# Mutating a nanobody against RNA polymerase subunit epsilon

The surface this nanobody covers is a patch of beta strands bordered by helices and loops, where charged side chains lie among aromatic and aliphatic ones. It belongs to the epsilon subunit of DNA-directed RNA polymerase from Lactobacillaceae.

Target sequence: MIYKVLYQPNPQENPKRESTKSLYLNANTEAEVRDLIRDNTSYTVEYIQPLAGKHLEFEQKEPGFKITEFK

Starting nanobody: QVQLVESGGGMVQPGGSLRLSCAASGFTISDYVTAWVRRAPGKGPEWVSTILGERSLAYYADSVKGRFTISRDNAKNTLYLQMNSLKPEDTALYYCARDYHFYDYDPLYGLGYWGQGTQVTVSS

The two are predicted to dock like this:
Amino acid sequence: MIYKVLYQPNPQENPKRESTKSLYLNANTEAEVRDLIRDNTSYTVEYIQPLAGKHLEFEQKEPGFKITEFK
Amino acid sequence: QVQLVESGGGMVQPGGSLRLSCAASGFTISDYVTAWVRRAPGKGPEWVSTILGERSLAYYADSVKGRFTISRDNAKNTLYLQMNSLKPEDTALYYCARDYHFYDYDPLYGLGYWGQGTQVTVSS
Repeated sequence: MIYKVLYQPNPQENPKRESTKSLYLNANTEAEVRDLIRDNTSYTVEYIQPLAGKHLEFEQKEPGFKITEFK
Repeated sequence: QVQLVESGGGMVQPGGSLRLSCAASGFTISDYVTAWVRRAPGKGPEWVSTILGERSLAYYADSVKGRFTISRDNAKNTLYLQMNSLKPEDTALYYCARDYHFYDYDPLYGLGYWGQGTQVTVSS
């Protein structure tokens, strides 16, 4: 399942709308998404949204859409 | 179908308060990033506030920080904007909107569904 993650990339700075970023992960559960972010980044997760149906189709058409893979 | 209906606008004196409501139907409001946007007479849209997640994590335009508060009532599927210390500059048509794609550099781009708006007029 594809999850959209909104996050702050720099934990040393106060959160701002302008510094909020998005990434997309393939995972089985929200808990797995949180584990992946915790284990592979220093990002602060603000929001996790599962994507399906028309919303997923819309996101996939946007320029620069990609699934982030940690390895 | 997805529908957003704003209400709560009106005429108020400077320094006054209003609370705007946005009733959502056709989707669950807590599943989406939602925002308030305003359009002053003769001007383009201006982002006002965005709310993320259940903990009311929220961001505000500099022009409204400290005066406006965005919130949600998930049981009522409704978004709110509490507006205090209103100024003539706040006169605008206020829309609620649902985010379909989040852009860090443009808080208006990717807002895919908008309501009809509710008018707020601040004048003495």

All structures and effects described here come from prediction, not from measurement. Each round mutates the parent, the best design so far. Residues are numbered sequentially along each chain, not by an antibody scheme, and CDR1, CDR2 and CDR3 are the nanobody's binding loops.

## Round 1: Y103S

Tyr103 in CDR3 becomes serine. The starting design cannot be placed reliably on the target, so the tyrosine's contacts are unknown. Predicted affinity increases greatly, and this variant becomes the parent. The backbone of Ser103 hydrogen-bonds to target Arg17. Since that bond needs no particular side chain, the benefit may come from removing a ring that obstructs the loop.

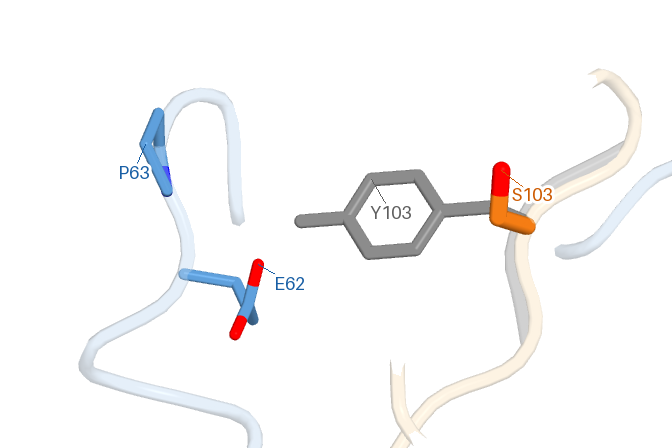
Y103S with target Glu62 and Pro63; in all close-ups the old side chain is gray, the new one orange and target residues blue. Throughout, dashed lines are the polar contacts of just the one model drawn; the text counts only contacts that most of the models share.

## Round 2: H101N

Asparagine replaces CDR3 His101, which hydrogen-bonds to target Glu59 and rests against Glu59 and Glu62. Computed binding goes down sharply, and the histidine stays. The variant has no dependable placement. Asparagine may be too short to reach these acidic residues as the ring does.

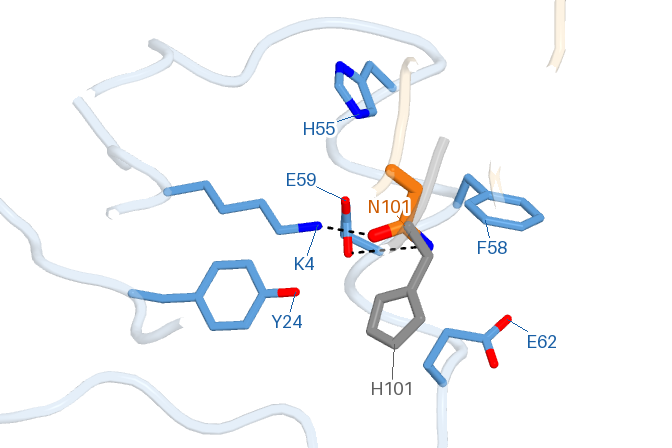
H101N with target His55, Phe58, Glu59 and Glu62.

## Round 3: Y32K

Tyr32 in CDR1, which lies against target His55, changes to lysine. The modelled interaction gets much weaker, so the mutation is dropped. No clear binding mode emerges. A flexible, positively charged chain is plausibly a poor substitute for a ring here.

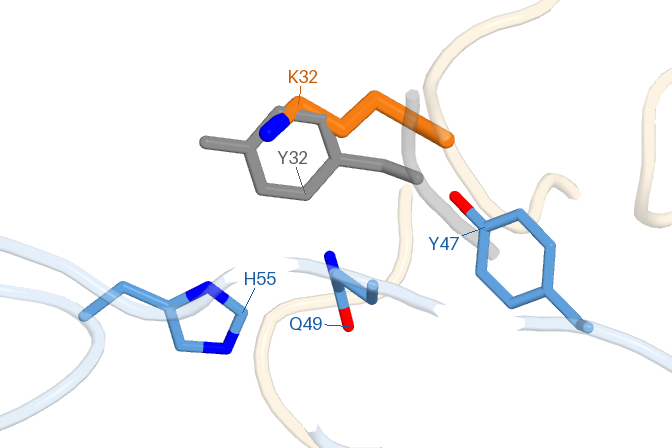
Y32K with target Tyr47, Gln49 and His55.

## Round 4: D104P

Proline takes the place of CDR3 Asp104, which contacts target Lys21 and forms a salt bridge with it. Predicted affinity decreases, and the parent stands. Pro104 touches target Glu18 instead, and binder Asp99 loses its salt bridge to target Lys4. New packing elsewhere in CDR3 apparently cannot make up for the lost charge pairs.

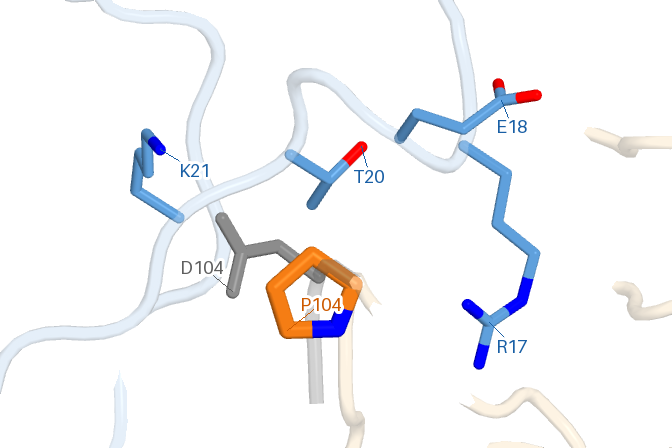
D104P with target Glu18 and Lys21.

## Round 5: Y100D

CDR3 Tyr100 becomes aspartate. The tyrosine leans on target Phe58 and hydrogen-bonds to Glu62, while its backbone bonds to His55. Computed binding goes up, and Y100D is carried forward.

Asp100 retains the backbone bond and sits against both His55 and Phe58. Binder Asp99 switches its salt bridge from target Lys4 to Arg17, which binder Pro107 now also touches. The small polar residue may let the whole loop settle more favorably.

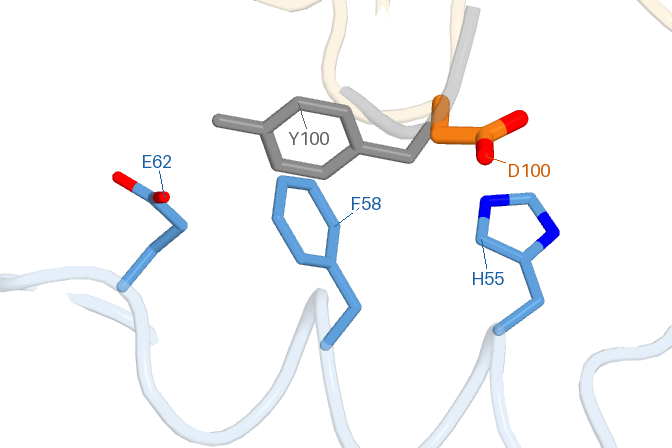
Y100D with target His55, Phe58 and Glu62.

## Round 6: D104R

Binder Asp104, still paired with target Lys21, changes to arginine. There is a large decrease in predicted affinity, and aspartate is retained. The complex is too uncertain to assign contacts, but repulsion between the new positive charge and Lys21 is a likely cause.

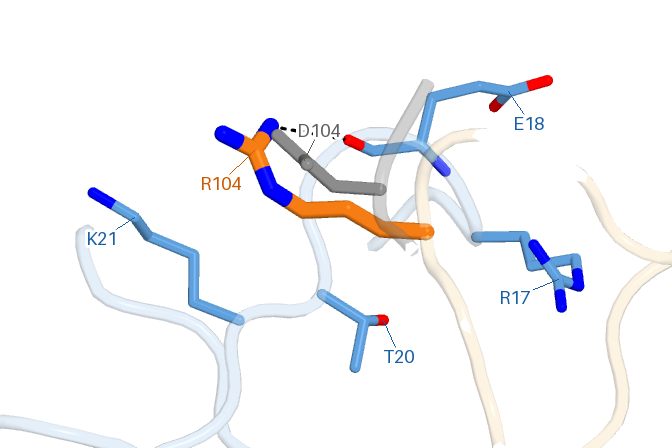
D104R with target Arg17, Thr20 and Lys21.

## Round 7: P107S

Serine replaces Pro107 in CDR3, whose ring rests on target Arg17. The modelled interaction gets weaker, leaving the parent in place. Ser107 only grazes Arg17, and binder Asp99 loses its salt bridge to that residue. Proline probably supplies both a packing surface and useful stiffness in the loop.

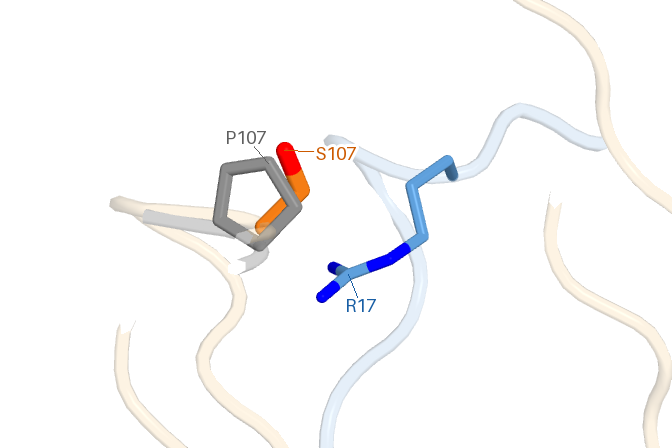
P107S with target Arg17.

## Round 8: Y59S

Tyr59 in CDR2 hydrogen-bonds to target Gln8 and Glu46 and lies along Pro15, Lys16 and Arg17. With serine in its place, computed binding goes down steeply, and the variant is set aside.

Ser59 contacts just Arg17, bonding to its backbone. The nanobody shifts, bringing its Arg55 to target Pro15 and Glu46 while CDR1 loses contacts with Gln49 and His55. Serine seems too small to cover this stretch of the target.

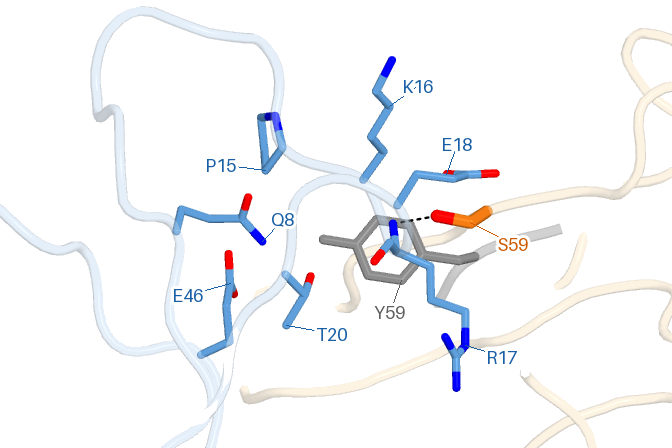
Y59S with target Gln8, Pro15, Lys16, Arg17 and Glu46.

## Round 9: L52F

CDR2 Leu52, which sits against target Leu6 and Glu46, becomes phenylalanine. Predicted affinity decreases markedly, so leucine stays. Phe52 keeps those contacts and adds target Tyr47, but binder Asp99 and Pro107 both let go of target Arg17. The larger ring may gain its local contact at the cost of CDR3's fit.

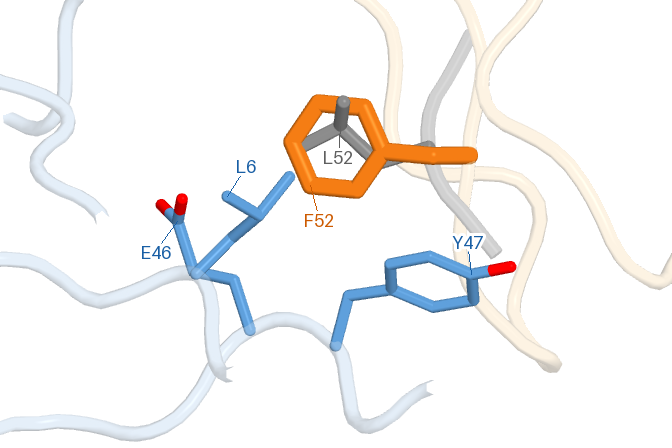
L52F with target Leu6, Glu46 and Tyr47.

## Round 10: D100L

Leucine replaces binder Asp100, which touches target His55 and Phe58. The modelled interaction becomes far weaker, and the parent is kept. Leu100 preserves the backbone bond to His55 and the Phe58 contact but no longer nestles against His55. Binder Asp99 returns from target Arg17 to Lys4. Tyrosine gives a similar arrangement, suggesting that larger, less polar residues here seat the loop less well.

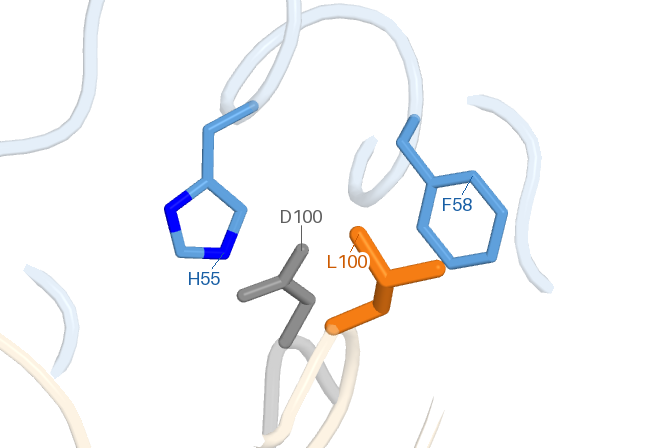
D100L with target His55 and Phe58.

## Round 11: Y59N

Binder Tyr59, spanning target Pro15 to Arg17 and bonded to Gln8 and Glu46, changes to asparagine. Computed binding goes down by a wide margin, and the mutation is discarded. No trustworthy complex is predicted. A short polar amide probably cannot replace the ring's nonpolar surface.

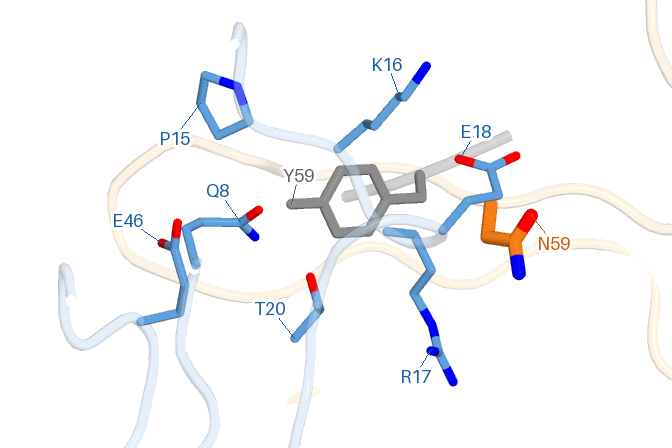
Y59N with target Gln8, Pro15, Lys16, Arg17 and Glu46.

## Round 12: D31I

Asp31 in CDR1, whose backbone hydrogen-bonds to target Tyr47 and Gln49, becomes isoleucine. Predicted affinity is about the same, and the parent stands. Ile31 makes the same bonds, as expected of main-chain contacts. A close approach of like charges, binder Glu54 and target Glu30, disappears without evident benefit.

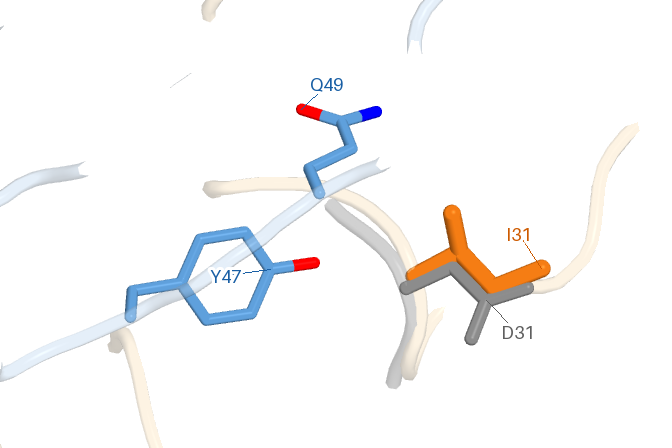
D31I with target Tyr47 and Gln49.

## Round 13: Y59F

Phenylalanine removes the hydroxyl of binder Tyr59, the group that bonds to target Gln8 and Glu46. The modelled interaction is essentially unchanged, so the mutation is not adopted. Phe59 loses those bonds but still covers Pro15, Lys16 and Arg17, while binder Leu57 gains contact with target Pro15 and binder Asp104 with target Glu18. Packing appears to matter more here than the hydrogen bonds.

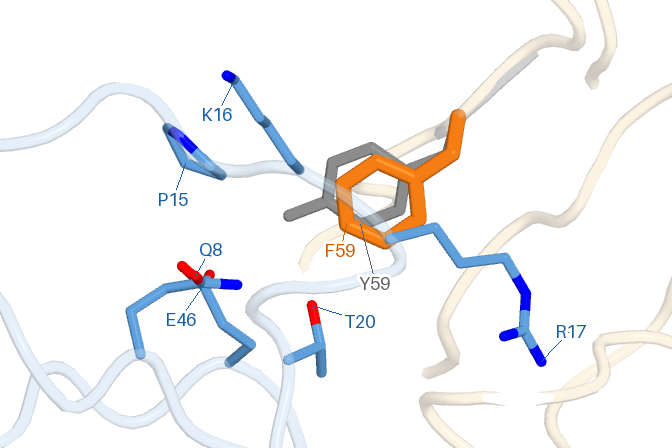
Y59F with target Gln8, Pro15, Lys16, Arg17 and Glu46.

## Round 14: Y59L

Binder Tyr59, with its ring along target Pro15 to Arg17 and its bonds to Gln8 and Glu46, becomes leucine. Predicted affinity increases, making this variant the parent.

Leu59 covers Pro15, Lys16 and Arg17, and binder Leu57 joins it on Pro15. In CDR3, Asp100 gains a backbone bond to target Gln49, and His101 meets target His55. CDR1 gives up its contacts with those same residues, and binder Asp99 loses its bridge to Arg17. A compact hydrophobic side chain may preserve the packing while letting CDR3 sit better.

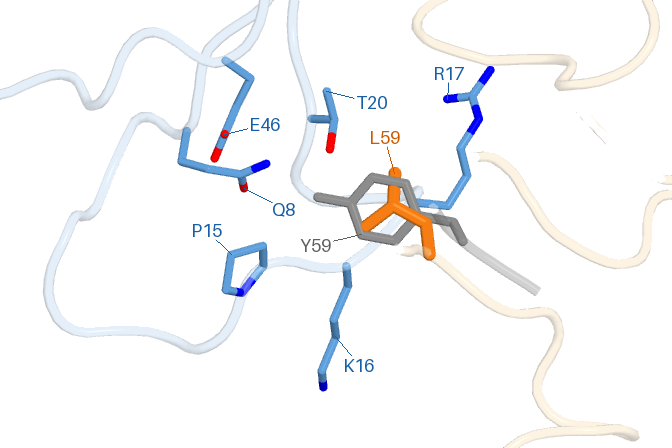
Y59L with target Gln8, Pro15, Lys16, Arg17 and Glu46.

## Round 15: L52G

Glycine removes the side chain of binder Leu52, which contacts target Leu6 and Glu46. Computed binding goes down heavily, and leucine is retained. The variant cannot be positioned with confidence. Glycine probably leaves a gap over the target's strands and may also loosen CDR2.

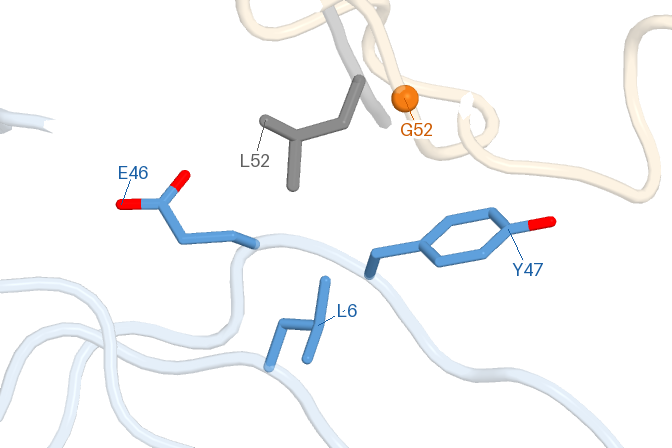
L52G with target Leu6, Glu46 and Tyr47.

## Round 16: F102E

Glutamate replaces CDR3 Phe102, which fits among target Leu6, Arg17 and Thr20 and bonds through its backbone to Lys4. The modelled interaction gets much weaker, so the parent stays. No reliable arrangement is found. Despite the positive residues nearby, this site seems to need nonpolar surface, and burying a carboxylate would be costly.

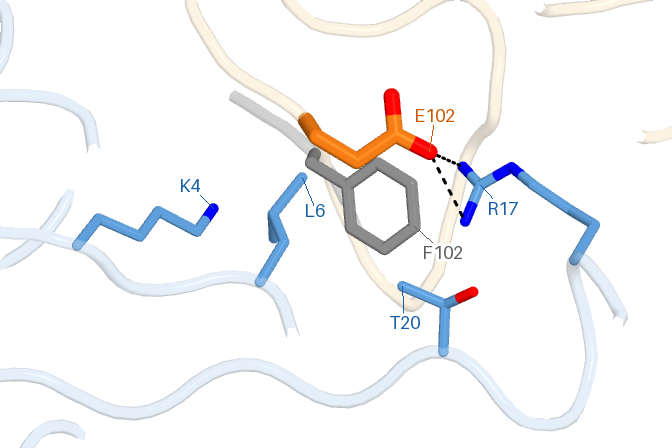
F102E with target Lys4, Leu6, Arg17 and Thr20.

## Round 17: D104S

Binder Asp104 becomes serine. In the current parent it touches target Lys21 and Ser22, hydrogen-bonding to the side chain and backbone of Ser22. Predicted affinity decreases, and the mutation is dropped. Ser104 bonds to the backbone of target Thr20 instead. Binder Thr50 and Asp99 gain polar contacts with target Arg17, but CDR2 loses some packing. Serine likely lacks the reach and charge that suit aspartate to this spot.

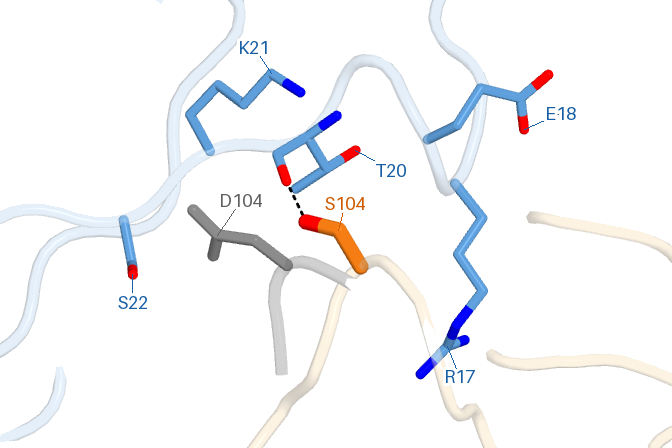
D104S with target Thr20, Lys21 and Ser22.

## Round 18: F102L

Binder Phe102, lodged against target Leu6, Arg17 and Thr20, changes to leucine. Computed binding goes down drastically, and phenylalanine is kept. The predicted complex is too uncertain to interpret. Hydrophobicity alone appears insufficient, and the site probably needs the ring's size and flat shape.

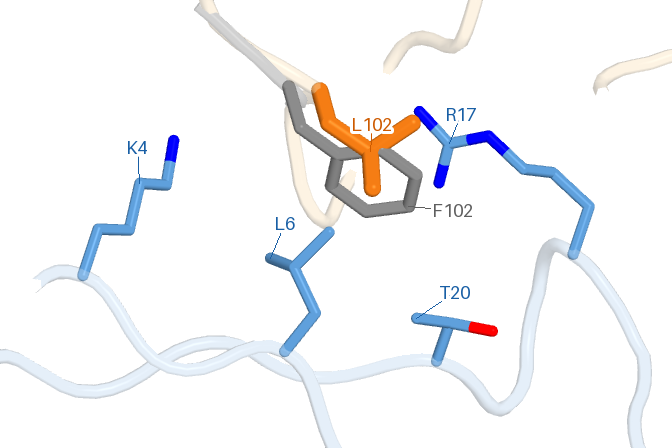
F102L with target Lys4, Leu6, Arg17 and Thr20.

## Round 19: Y32H

Histidine replaces binder Tyr32, which now only brushes target Tyr47. Predicted affinity holds roughly steady, and the parent is unchanged. His32 makes the same marginal contact, so another ring seems acceptable at this peripheral position.

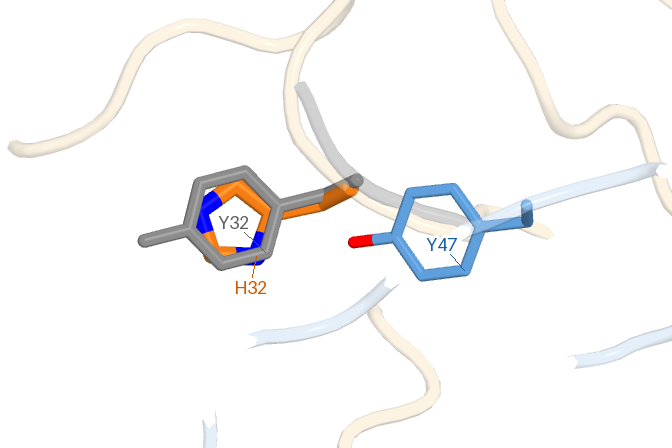
Y32H with target Tyr47.

## What this target wants from a binder

The best design of the series is Y59L+Y100D+Y103S, with a confidently modelled interface and far higher predicted affinity than the start.

Final nanobody: QVQLVESGGGMVQPGGSLRLSCAASGFTISDYVTAWVRRAPGKGPEWVSTILGERSLALYADSVKGRFTISRDNAKNTLYLQMNSLKPEDTALYYCARDDHFSDYDPLYGLGYWGQGTQVTVSS

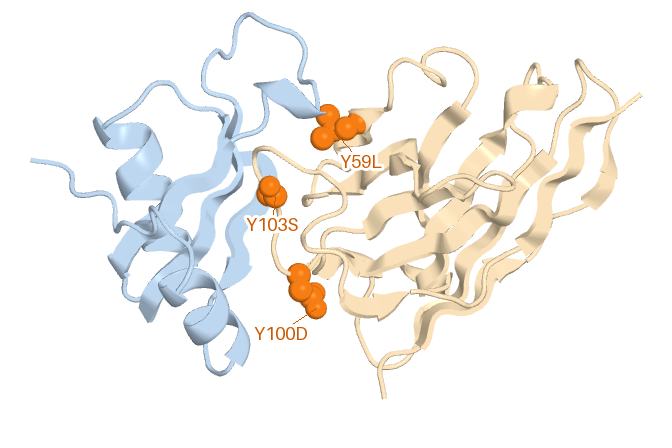
The final complex, with the target pale blue, the binder pale orange and the side chains that differ from the start as orange spheres.

The predictions favor an interface carried by CDR3 and CDR2. In CDR3, they favor aromatic Phe102 against target Leu6, Arg17 and Thr20, His101 against the helix bearing target His55, Phe58 and Glu59, and Asp104 beside target Lys21 and Ser22. Aspartate at 100, serine at 103 and proline at 107 appear to help seat the loop. Binder Tyr109 contacts target Phe58 and Glu62, and framework Trp47 meets target Arg17, though neither is tested by mutation.

In CDR2, leucine is favored at both 52 and 59. Position 52, over target Leu6 and Glu46, accepts neither phenylalanine nor glycine. Position 59, over target Pro15 to Arg17, tolerates aromatic rings but not the small polar residues tried. CDR1 is more permissive, allowing isoleucine at 31 and histidine at 32.

The predictions argue against lysine at 32, arginine at 104, bulky residues at 100 and 103, and loss of the rings at 101 and 102. Overall, they favor well-sized nonpolar side chains around target Leu6 and Arg17, flanked by polar groups that complement the target's charges.